# A nanobody against a cytochrome b5 heme-binding domain, residue by residue

A tyrosine in a loop of the target offers a binder both an aromatic ring to lean on and a partner for hydrogen bonds. It belongs to a site made of largely nonpolar loops and helices that carry several charges. The target is a cytochrome b5 heme-binding domain-containing protein from placental mammals, and the binder is a nanobody of 123 residues.

Target sequence: MLHMGRAVELILDQEEDQPIYMAVKGVVFDVTSGKEFYGRGAPYNALTGKDSTRGVAKMSLDPADLTHDTTGLTAEELESLDDVFTKVYKAKYPIVGYTARRILNEDGSPNLDFKPEDQPHFDIKDEF

Starting nanobody: QVQLQESGGGLVQPGGSLRLSCAASGFTLSTKYMSWVRQAPGEGREWVSDIISGDGATFYADSVKGRFTIARDNVKNTLYLLMDSLKSDDTAVYYCARVEYFDPDHDERFKHWGQGTQVTVSS

Computed backbone of the complex, before any changes:
Amino acid sequence: MLHMGRAVELILDQEEDQPIYMAVKGVVFDVTSGKEFYGRGAPYNALTGKDSTRGVAKMSLDPADLTHDTTGLTAEELESLDDVFTKVYKAKYPIVGYTARRILNEDGSPNLDFKPEDQPHFDIKDEF
Amino acid sequence: QVQLQESGGGLVQPGGSLRLSCAASGFTLSTKYMSWVRQAPGEGREWVSDIISGDGATFYADSVKGRFTIARDNVKNTLYLLMDSLKSDDTAVYYCARVEYFDPDHDERFKHWGQGTQVTVSS
């Protein structure tokens, strides 16, 4: 069965008791189980509510790095991004969707190269 | 090669103060996120405090907030943990560690550890 991804709009959310979302490589993760580090006032909160691919790759919370844009990253940073994406985010946090940038082209047409990520260790509900 | 060496631990009475030091070599401390983590006898490791790279914003576990201060000296390439108002619950081996991933699981995000320094708080 082909699972089509869905776009998830990321909104900075400071409310308690709400799910905490962040995107890495255009994949939206529910990081609520890590709220000691991702919650309001916690060390990694700045990564949440947005696609923070660049910040994850650089191990950076600089406001300029809180973006999806990987332009100018070194080979080492790109390798680190892929490593942490697999070993931390995909391994520990359920996927709840994908950013529009990952599933659509810039003109709004479907991105035909889109491939859903596998998470055999999580029970991800289908919404089809 | 990356090395971290903690010092400054000891025996102190409740309400007392200590300053822990972590000398870093093989890397520039200010370019990395650094952490203090502690382990009490028979327990898992507990995160204590982080200082981020660059501007050096600091974060603390609720159990130490208001009593502990993390700091770094970029000239000496040394990380500090200033501990005030110590309680018996603060008794542990304290480690400094370099944060390698944005990962709440302390075992997975730390690849480089110091040897630890013992803090004992007892009357």
């Amino acid at each position: 069965m082909l699972h089509m991804g869905r776009a998830v709009e990321l909104i900075l959310d400071q409310e308690e008791d709400q799910p905490i979302y962040m995107a890495v490589k255009g994949v939206v993760f529910d990081v609520t189980s890590g709220k000691e580090f991702y919650g309001r006032g916690a060390p990694y909160n700045a990564l949440t509510g947005k696609d923070s691919t660049r910040g994850v790759a650089k191990m950076s919370l600089d406001p300029a790095d809180l973006t999806h844009d990987t332009t100018g990253l070194t080979a080492e940073e790109l390798e680190s991004l892929d490593d942490v994406f697999t070993k931390v985010y995909k391994a520990k946090y359920p996927i709840v969707g994908y950013t529009a940038r990952r599933i659509l082209n810039e003109d709004g047409s479907p991105n035909l190269d889109f491939k859903p990520e596998d998470q055999p260790h999580f029970d991800i509900k289908d919404e089809f | 090669q990356v090395q971290l060496q903690e010092s400054g631990g000891g025996l102190v009475q409740p309400g007392g103060s200590l300053r822990l030091s972590c000398a870093a070599s093989g890397f520039t401390l200010s370019t990395k996120y650094m952490s203090w983590v502690r382990q009490a006898p028979g327990e898992g490791r507990e995160w204590v405090s982080d200082i981020i790279s660059g501007d050096g914003a600091t974060f603390y576990a609720d159990s130490v907030k208001g009593r502990f201060t993390i700091a770094r000296d970029n000239v000496k390439n040394t990380l500090y943990l200033l501990m005030d108002s110590l309680k018996s619950d603060d008794t542990a081996v304290y480690y400094c560690a370099r944060v390698e991933y944005f990962d709440p699981d302390h075992d997975e995000r730390f690849k480089h550890w110091g040897q630890g320094t013992q803090v004992t708080v007892s009357s």

Nothing here is measured in a lab: the structures are computed, and each effect is judged from the predicted interface.

At the start, the nanobody's third binding loop, CDR3, sets F102 against that tyrosine, the target's Y44. Y33 in CDR1 and F59 in CDR2 rest on target loops. Each variant is built on the parent sequence, meaning the best design so far, and compared with it.

## The helix around D83 and the loop around P43

With Y101R in CDR3, predicted binding comes out much stronger than for the starting nanobody. The binder's tyrosine hydrogen-bonds to the target's D83 and lies against V84 and V88. Arginine still meets both valines, and it turns the link to D83 into a salt bridge. A long hydrocarbon stem with a positive tip probably suits a helix that has an acid beside a greasy patch.

Other contacts shift too. The binder's I52 reaches target L61, its P104 reaches K92, and its D103 gains a backbone hydrogen bond with Y44. Meanwhile, framework residue W47 leaves the target's F37 and P43, and the binder's F102 loses a backbone hydrogen bond with Y38. Y101R joins the parent sequence.

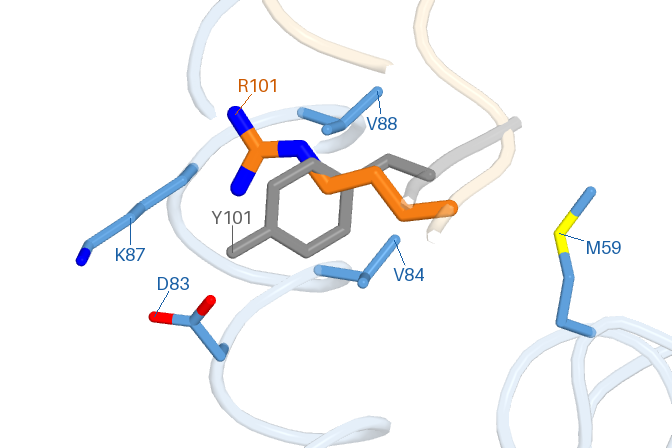
Y101R beside target D83, V84 and V88, with the old side chain in gray, the new one in orange and target residues in blue. Each close-up shows one of several predicted models, with close polar atoms joined by dashes; the text follows the consensus of the predictions, so the two can differ.

Carrying F59H in CDR2, the modelled complex appears far less stable than with the parent sequence. The binder's phenylalanine covers the target's A42 and P43, whereas the histidine variant cannot be placed reliably. Histidine is smaller and more polar, which may suit this nonpolar patch poorly. F59 stays.

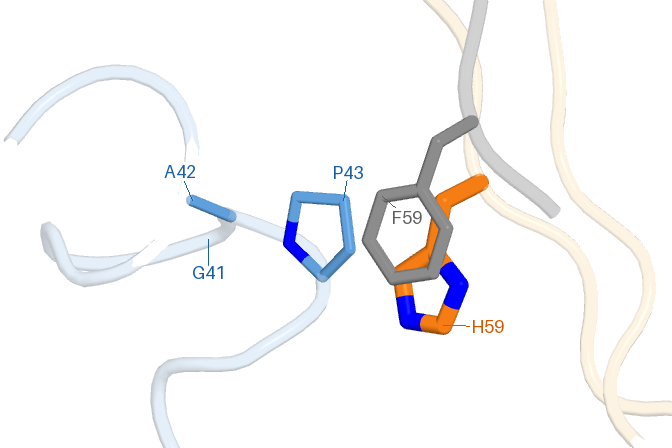
F59H with the target's G41, A42 and P43.

## Around F37 and L61

The P104T variant of the binder gains predicted affinity. The CDR3 proline touches the target's F37, K92 and Y93, while threonine keeps only F37, so the contacts do not explain the gain. Releasing proline's backbone constraint might let the loop settle more comfortably. The replacement is carried forward.

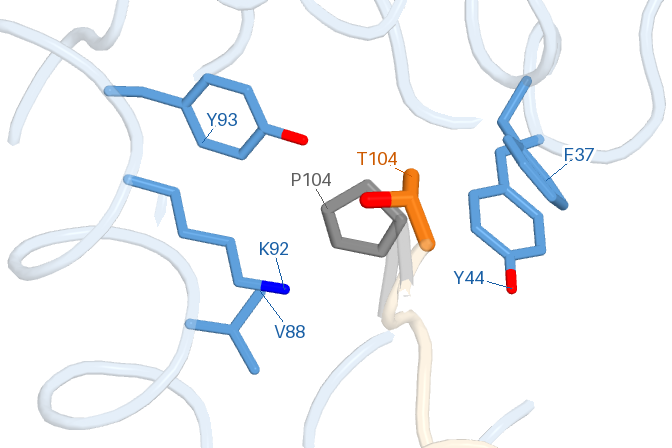
P104T among target residues including F37, K92 and Y93.

Should H106R be made in CDR3, recognition of the target is expected to deteriorate. The histidine only grazes the target's F37, and arginine finds no lasting partner in this model. A flexible, charged side chain may give nothing back for the small contact lost. The parent sequence keeps H106.

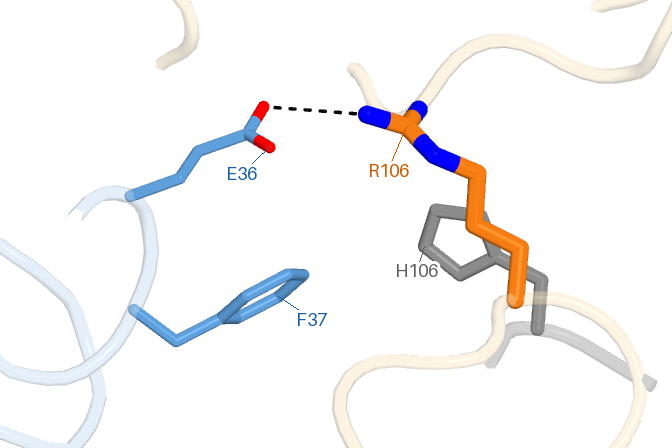
H106R near the target's E36 and F37.

With A57R+F110V, computed binding comes out stronger than for the parent sequence. In CDR2, alanine 57 has no stable contact with the target, and arginine just brushes its L61. In CDR3, neither phenylalanine nor valine at 110 engages the target. These contacts say little about the gain, and neither replacement can be credited alone. Both enter the parent sequence.

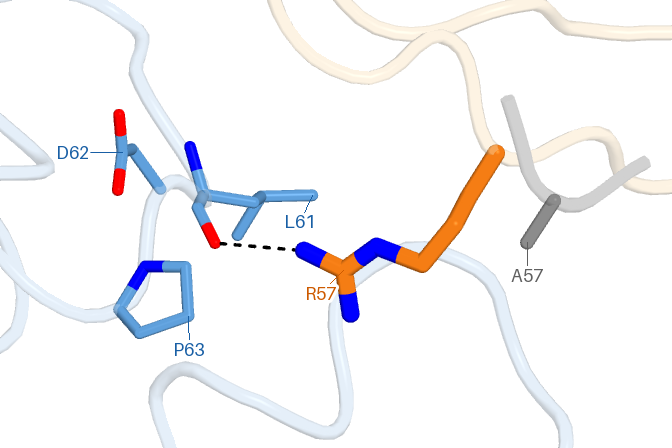
A57R with the target's L61, D62 and P63.

## The loop surfaces and the helix at K92

Carrying F59I, the predicted complex appears less stable than with the parent sequence. Isoleucine holds on to the target's P43 but loses A42, which phenylalanine also covers. Taken with the histidine result, this suggests that the binder needs breadth here as well as nonpolar character. F59 is retained.

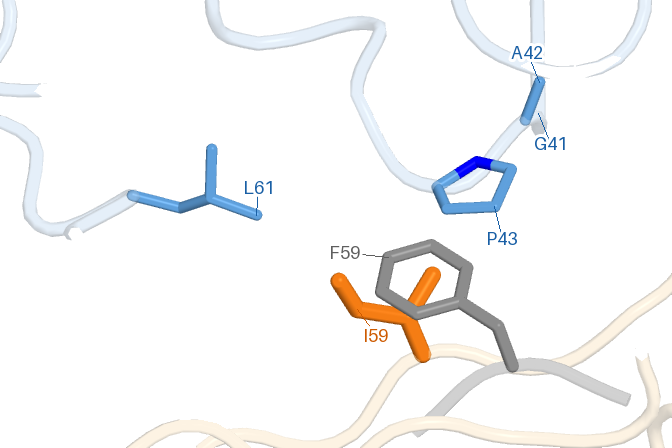
F59I alongside target G41, A42, P43 and L61.

The D103L variant loses a great deal of predicted affinity. In CDR3, the aspartate forms a salt bridge with the target's K92, touches V88 and makes a backbone hydrogen bond with Y44. Leucine preserves the latter contacts and even adds V84, but it cannot pair with lysine, and the binder's R101 slips off V88. The extra nonpolar contact seems a poor trade for the charge pair, so D103 stays.

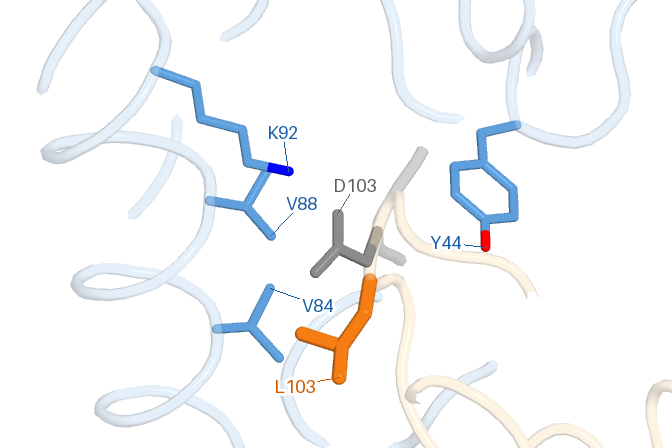
D103L with the target's Y44, V84, V88 and K92.

Should R57F be made, recognition of the target is predicted to deteriorate. The binder's arginine skims target L61, and phenylalanine makes no consistent contact, even with a leucine nearby. So faint a contact is a thin explanation; arginine may simply be better suited to a position likely to face water. The parent sequence keeps R57.

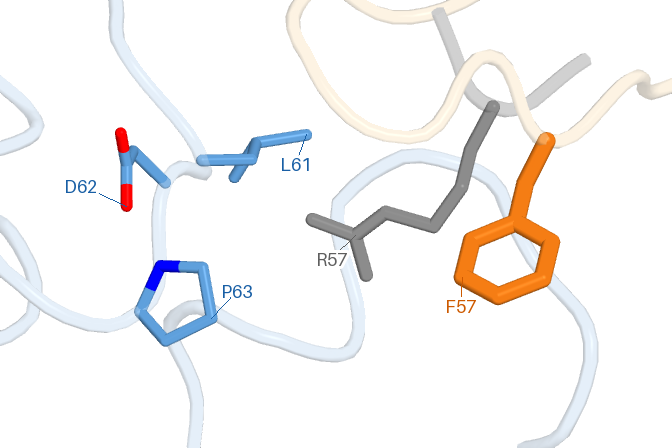
R57F near target L61, D62 and P63.

## Y44 and its nonpolar neighbours

With R109M in CDR3, modelled binding comes out weaker than for the parent sequence. Arginine hydrogen-bonds to the target's Y44, whereas methionine only just reaches it. Methionine has much of arginine's length but no group that can donate that bond, which plausibly accounts for the loss. The replacement is dropped.

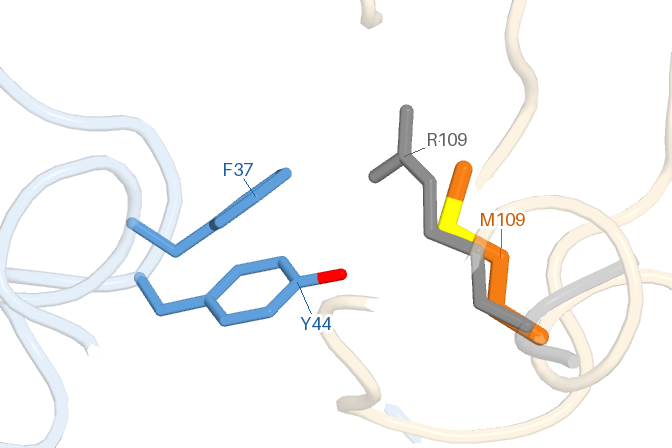
R109M beside the target's F37 and Y44.

Carrying Y33F in CDR1, the computed complex appears about as stable as with the parent sequence. Either ring lies against the target's Y44, M59 and L61, so the binder's hydroxyl seems to add little in this setting. With no gain to carry forward, Y33 remains.

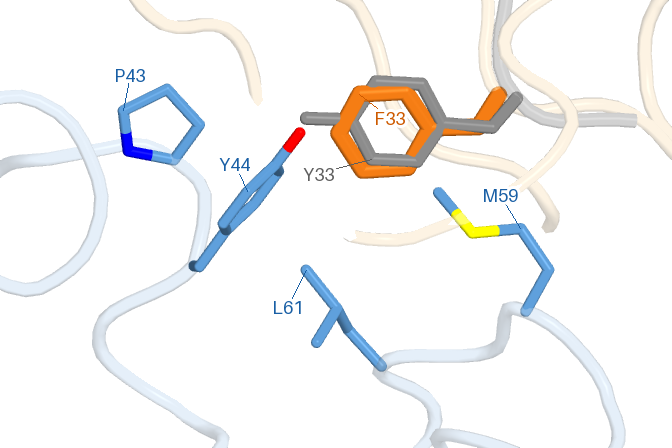
Y33F with target P43, Y44, M59 and L61.

The R109V variant suffers a large loss of predicted affinity. Short, branched valine gives up the hydrogen bond to the target's Y44 and has no lasting contact of its own. The binder's W47 picks up target F37, evidently without making up the difference. The order of arginine, then methionine, then valine suggests that both reach and hydrogen bonding count, and R109 is kept.

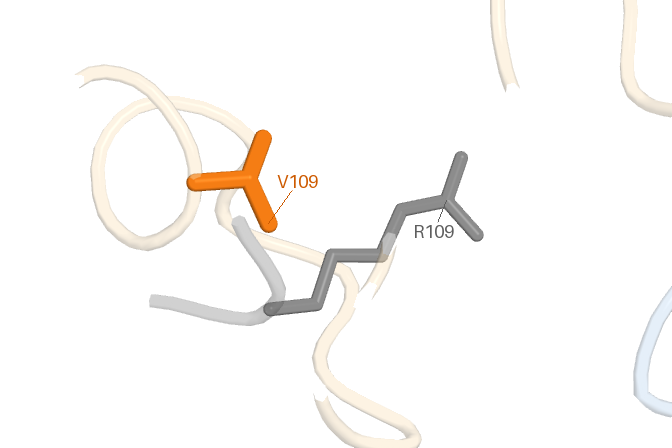
R109V, with the old binder laid onto the new pose and no target residue close enough to be drawn.

Should Y33G be made, recognition of the target is expected to worsen. Glycine has no side chain to put against the target's Y44, M59 and L61, and it may also loosen CDR1. Since phenylalanine is tolerated in this same parent sequence, the missing ring is the likely cause. Y33 stays in place.

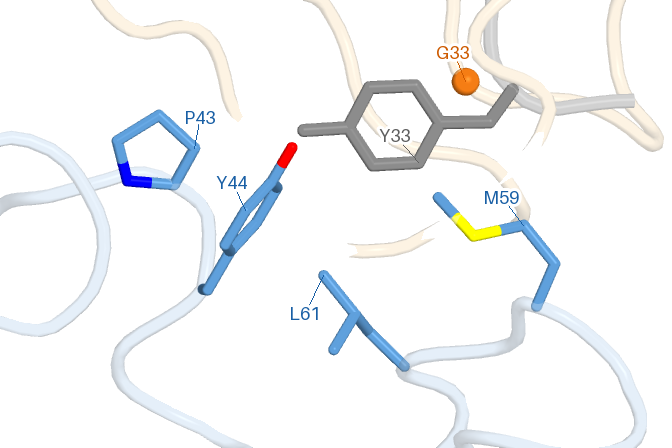
Y33G facing the target's P43, Y44, M59 and L61.

With F102S, predicted binding comes out far weaker than for the parent sequence. This CDR3 phenylalanine nestles among the target's Y44, L47, V56, M59 and L61. The serine variant yields no trustworthy arrangement of the complex, so its contacts cannot be read. A small polar side chain presumably leaves this hydrophobic pocket unfilled, removing an anchor. F102 is retained.

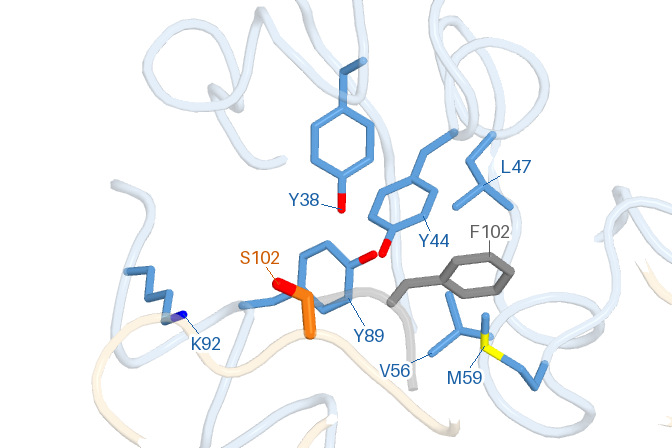
F102S laid onto the earlier design's pose, with target residues including Y44, L47, V56 and M59.

## The helix at E36 and the flanking loops

Carrying H106R, the modelled complex appears more stable than with the current parent sequence. Histidine now rests against the target's F37, and arginine keeps that contact while adding a salt bridge to E36, the likely source of the gain.

The same replacement is unfavorable before A57R+F110V is present. That pair may shift CDR3 enough to bring the target's glutamate within reach, a reminder that a verdict on one residue depends on the sequence around it. This time H106R is carried forward.

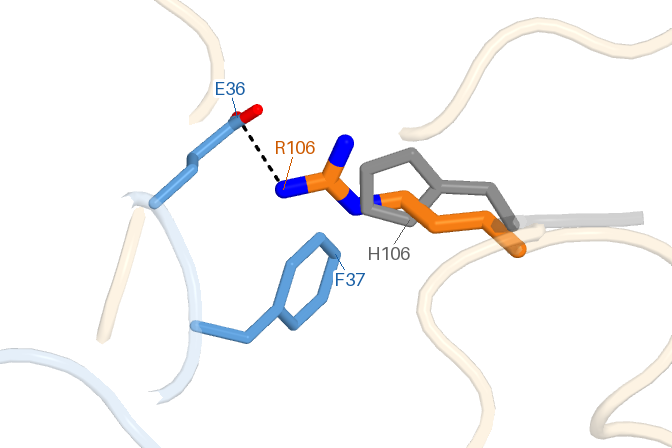
H106R alongside the target's E36 and F37.

The Y33F variant of this updated parent sequence loses predicted affinity. Tyrosine touches the target's Y44, M59 and L61, but phenylalanine now misses L61. Elsewhere, the binder's F102 loses target S60, while its W47 gains F37 and P43 and its F59 gains G41. As Y33F is neutral before H106R arrives, a small change in how the nanobody sits seems likelier than a fixed need for the hydroxyl. Y33 is kept.

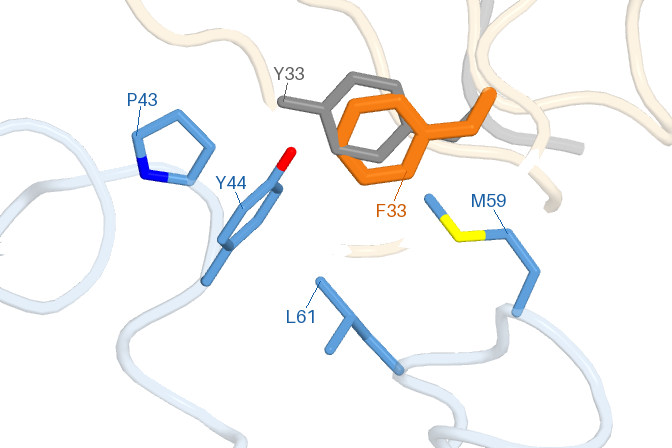
Y33F next to the target's P43, Y44, M59 and L61.

Should S53T+F59L be made in CDR2, recognition of the target is predicted to decline. The binder's S53 grazes target L61, and threonine spreads similarly faint contact across M59, S60, L61 and D62. Leucine at 59 keeps the target's P43 but loses A42. That echoes the isoleucine variant and makes F59L a plausible cause, although the two replacements are not separated. Neither is adopted.

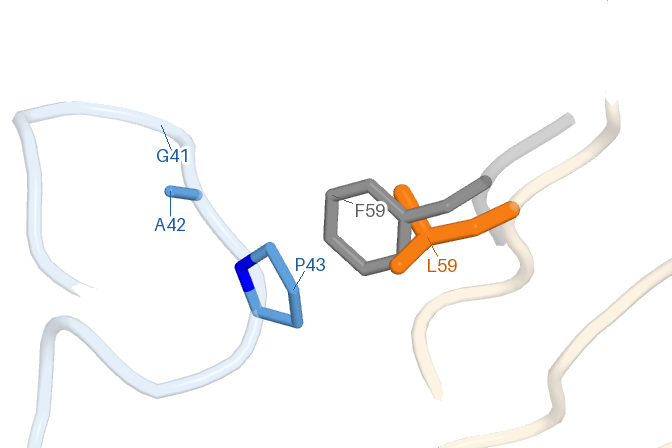
F59L beside target G41, A42 and P43.

## The whole interface

The best design overall carries A57R+Y101R+P104T+H106R+F110V. Its predicted binding is far stronger than that of the starting nanobody, and its interface is modelled with confidence.

Final nanobody: QVQLQESGGGLVQPGGSLRLSCAASGFTLSTKYMSWVRQAPGEGREWVSDIISGDGRTFYADSVKGRFTIARDNVKNTLYLLMDSLKSDDTAVYYCARVERFDTDRDERVKHWGQGTQVTVSS

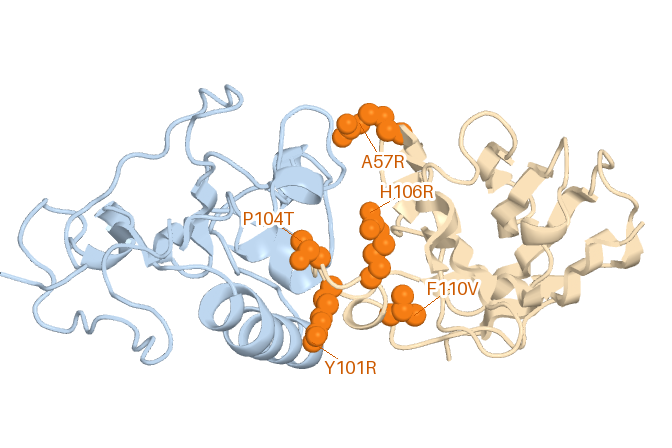
The final complex, with the target in pale blue, the binder in pale orange and the side chains that differ from the start as orange spheres.

The predictions favor a binder that puts aromatic rings on the target's nonpolar surfaces. The binder's F102 fills the pocket lined by Y44, L47, V56, M59 and L61, and its F59 spans A42 and P43. Its position 33 needs a ring against Y44, M59 and L61, with tyrosine the safer choice. Binder residues I52 and V99 add contacts with L61 and M59, though no variant tests them.

Around those rings, the models prefer matched polar partners: binder R101 with target D83, D103 with K92, R109 with Y44 and, where the surrounding sequence allows, R106 with E36. Threonine at 104 and the pair A57R+F110V are also favored, for reasons the contacts leave unclear.

The predictions argue against removing the binder's rings at 33 and 102, putting a polar ring or a branched aliphatic side chain at 59, and trading the charged residues at 57, 103 or 109 for hydrophobic ones. This site appears to reward nonpolar bulk where there is a nonpolar surface to receive it, with charge pairs and hydrogen bonds kept intact around it.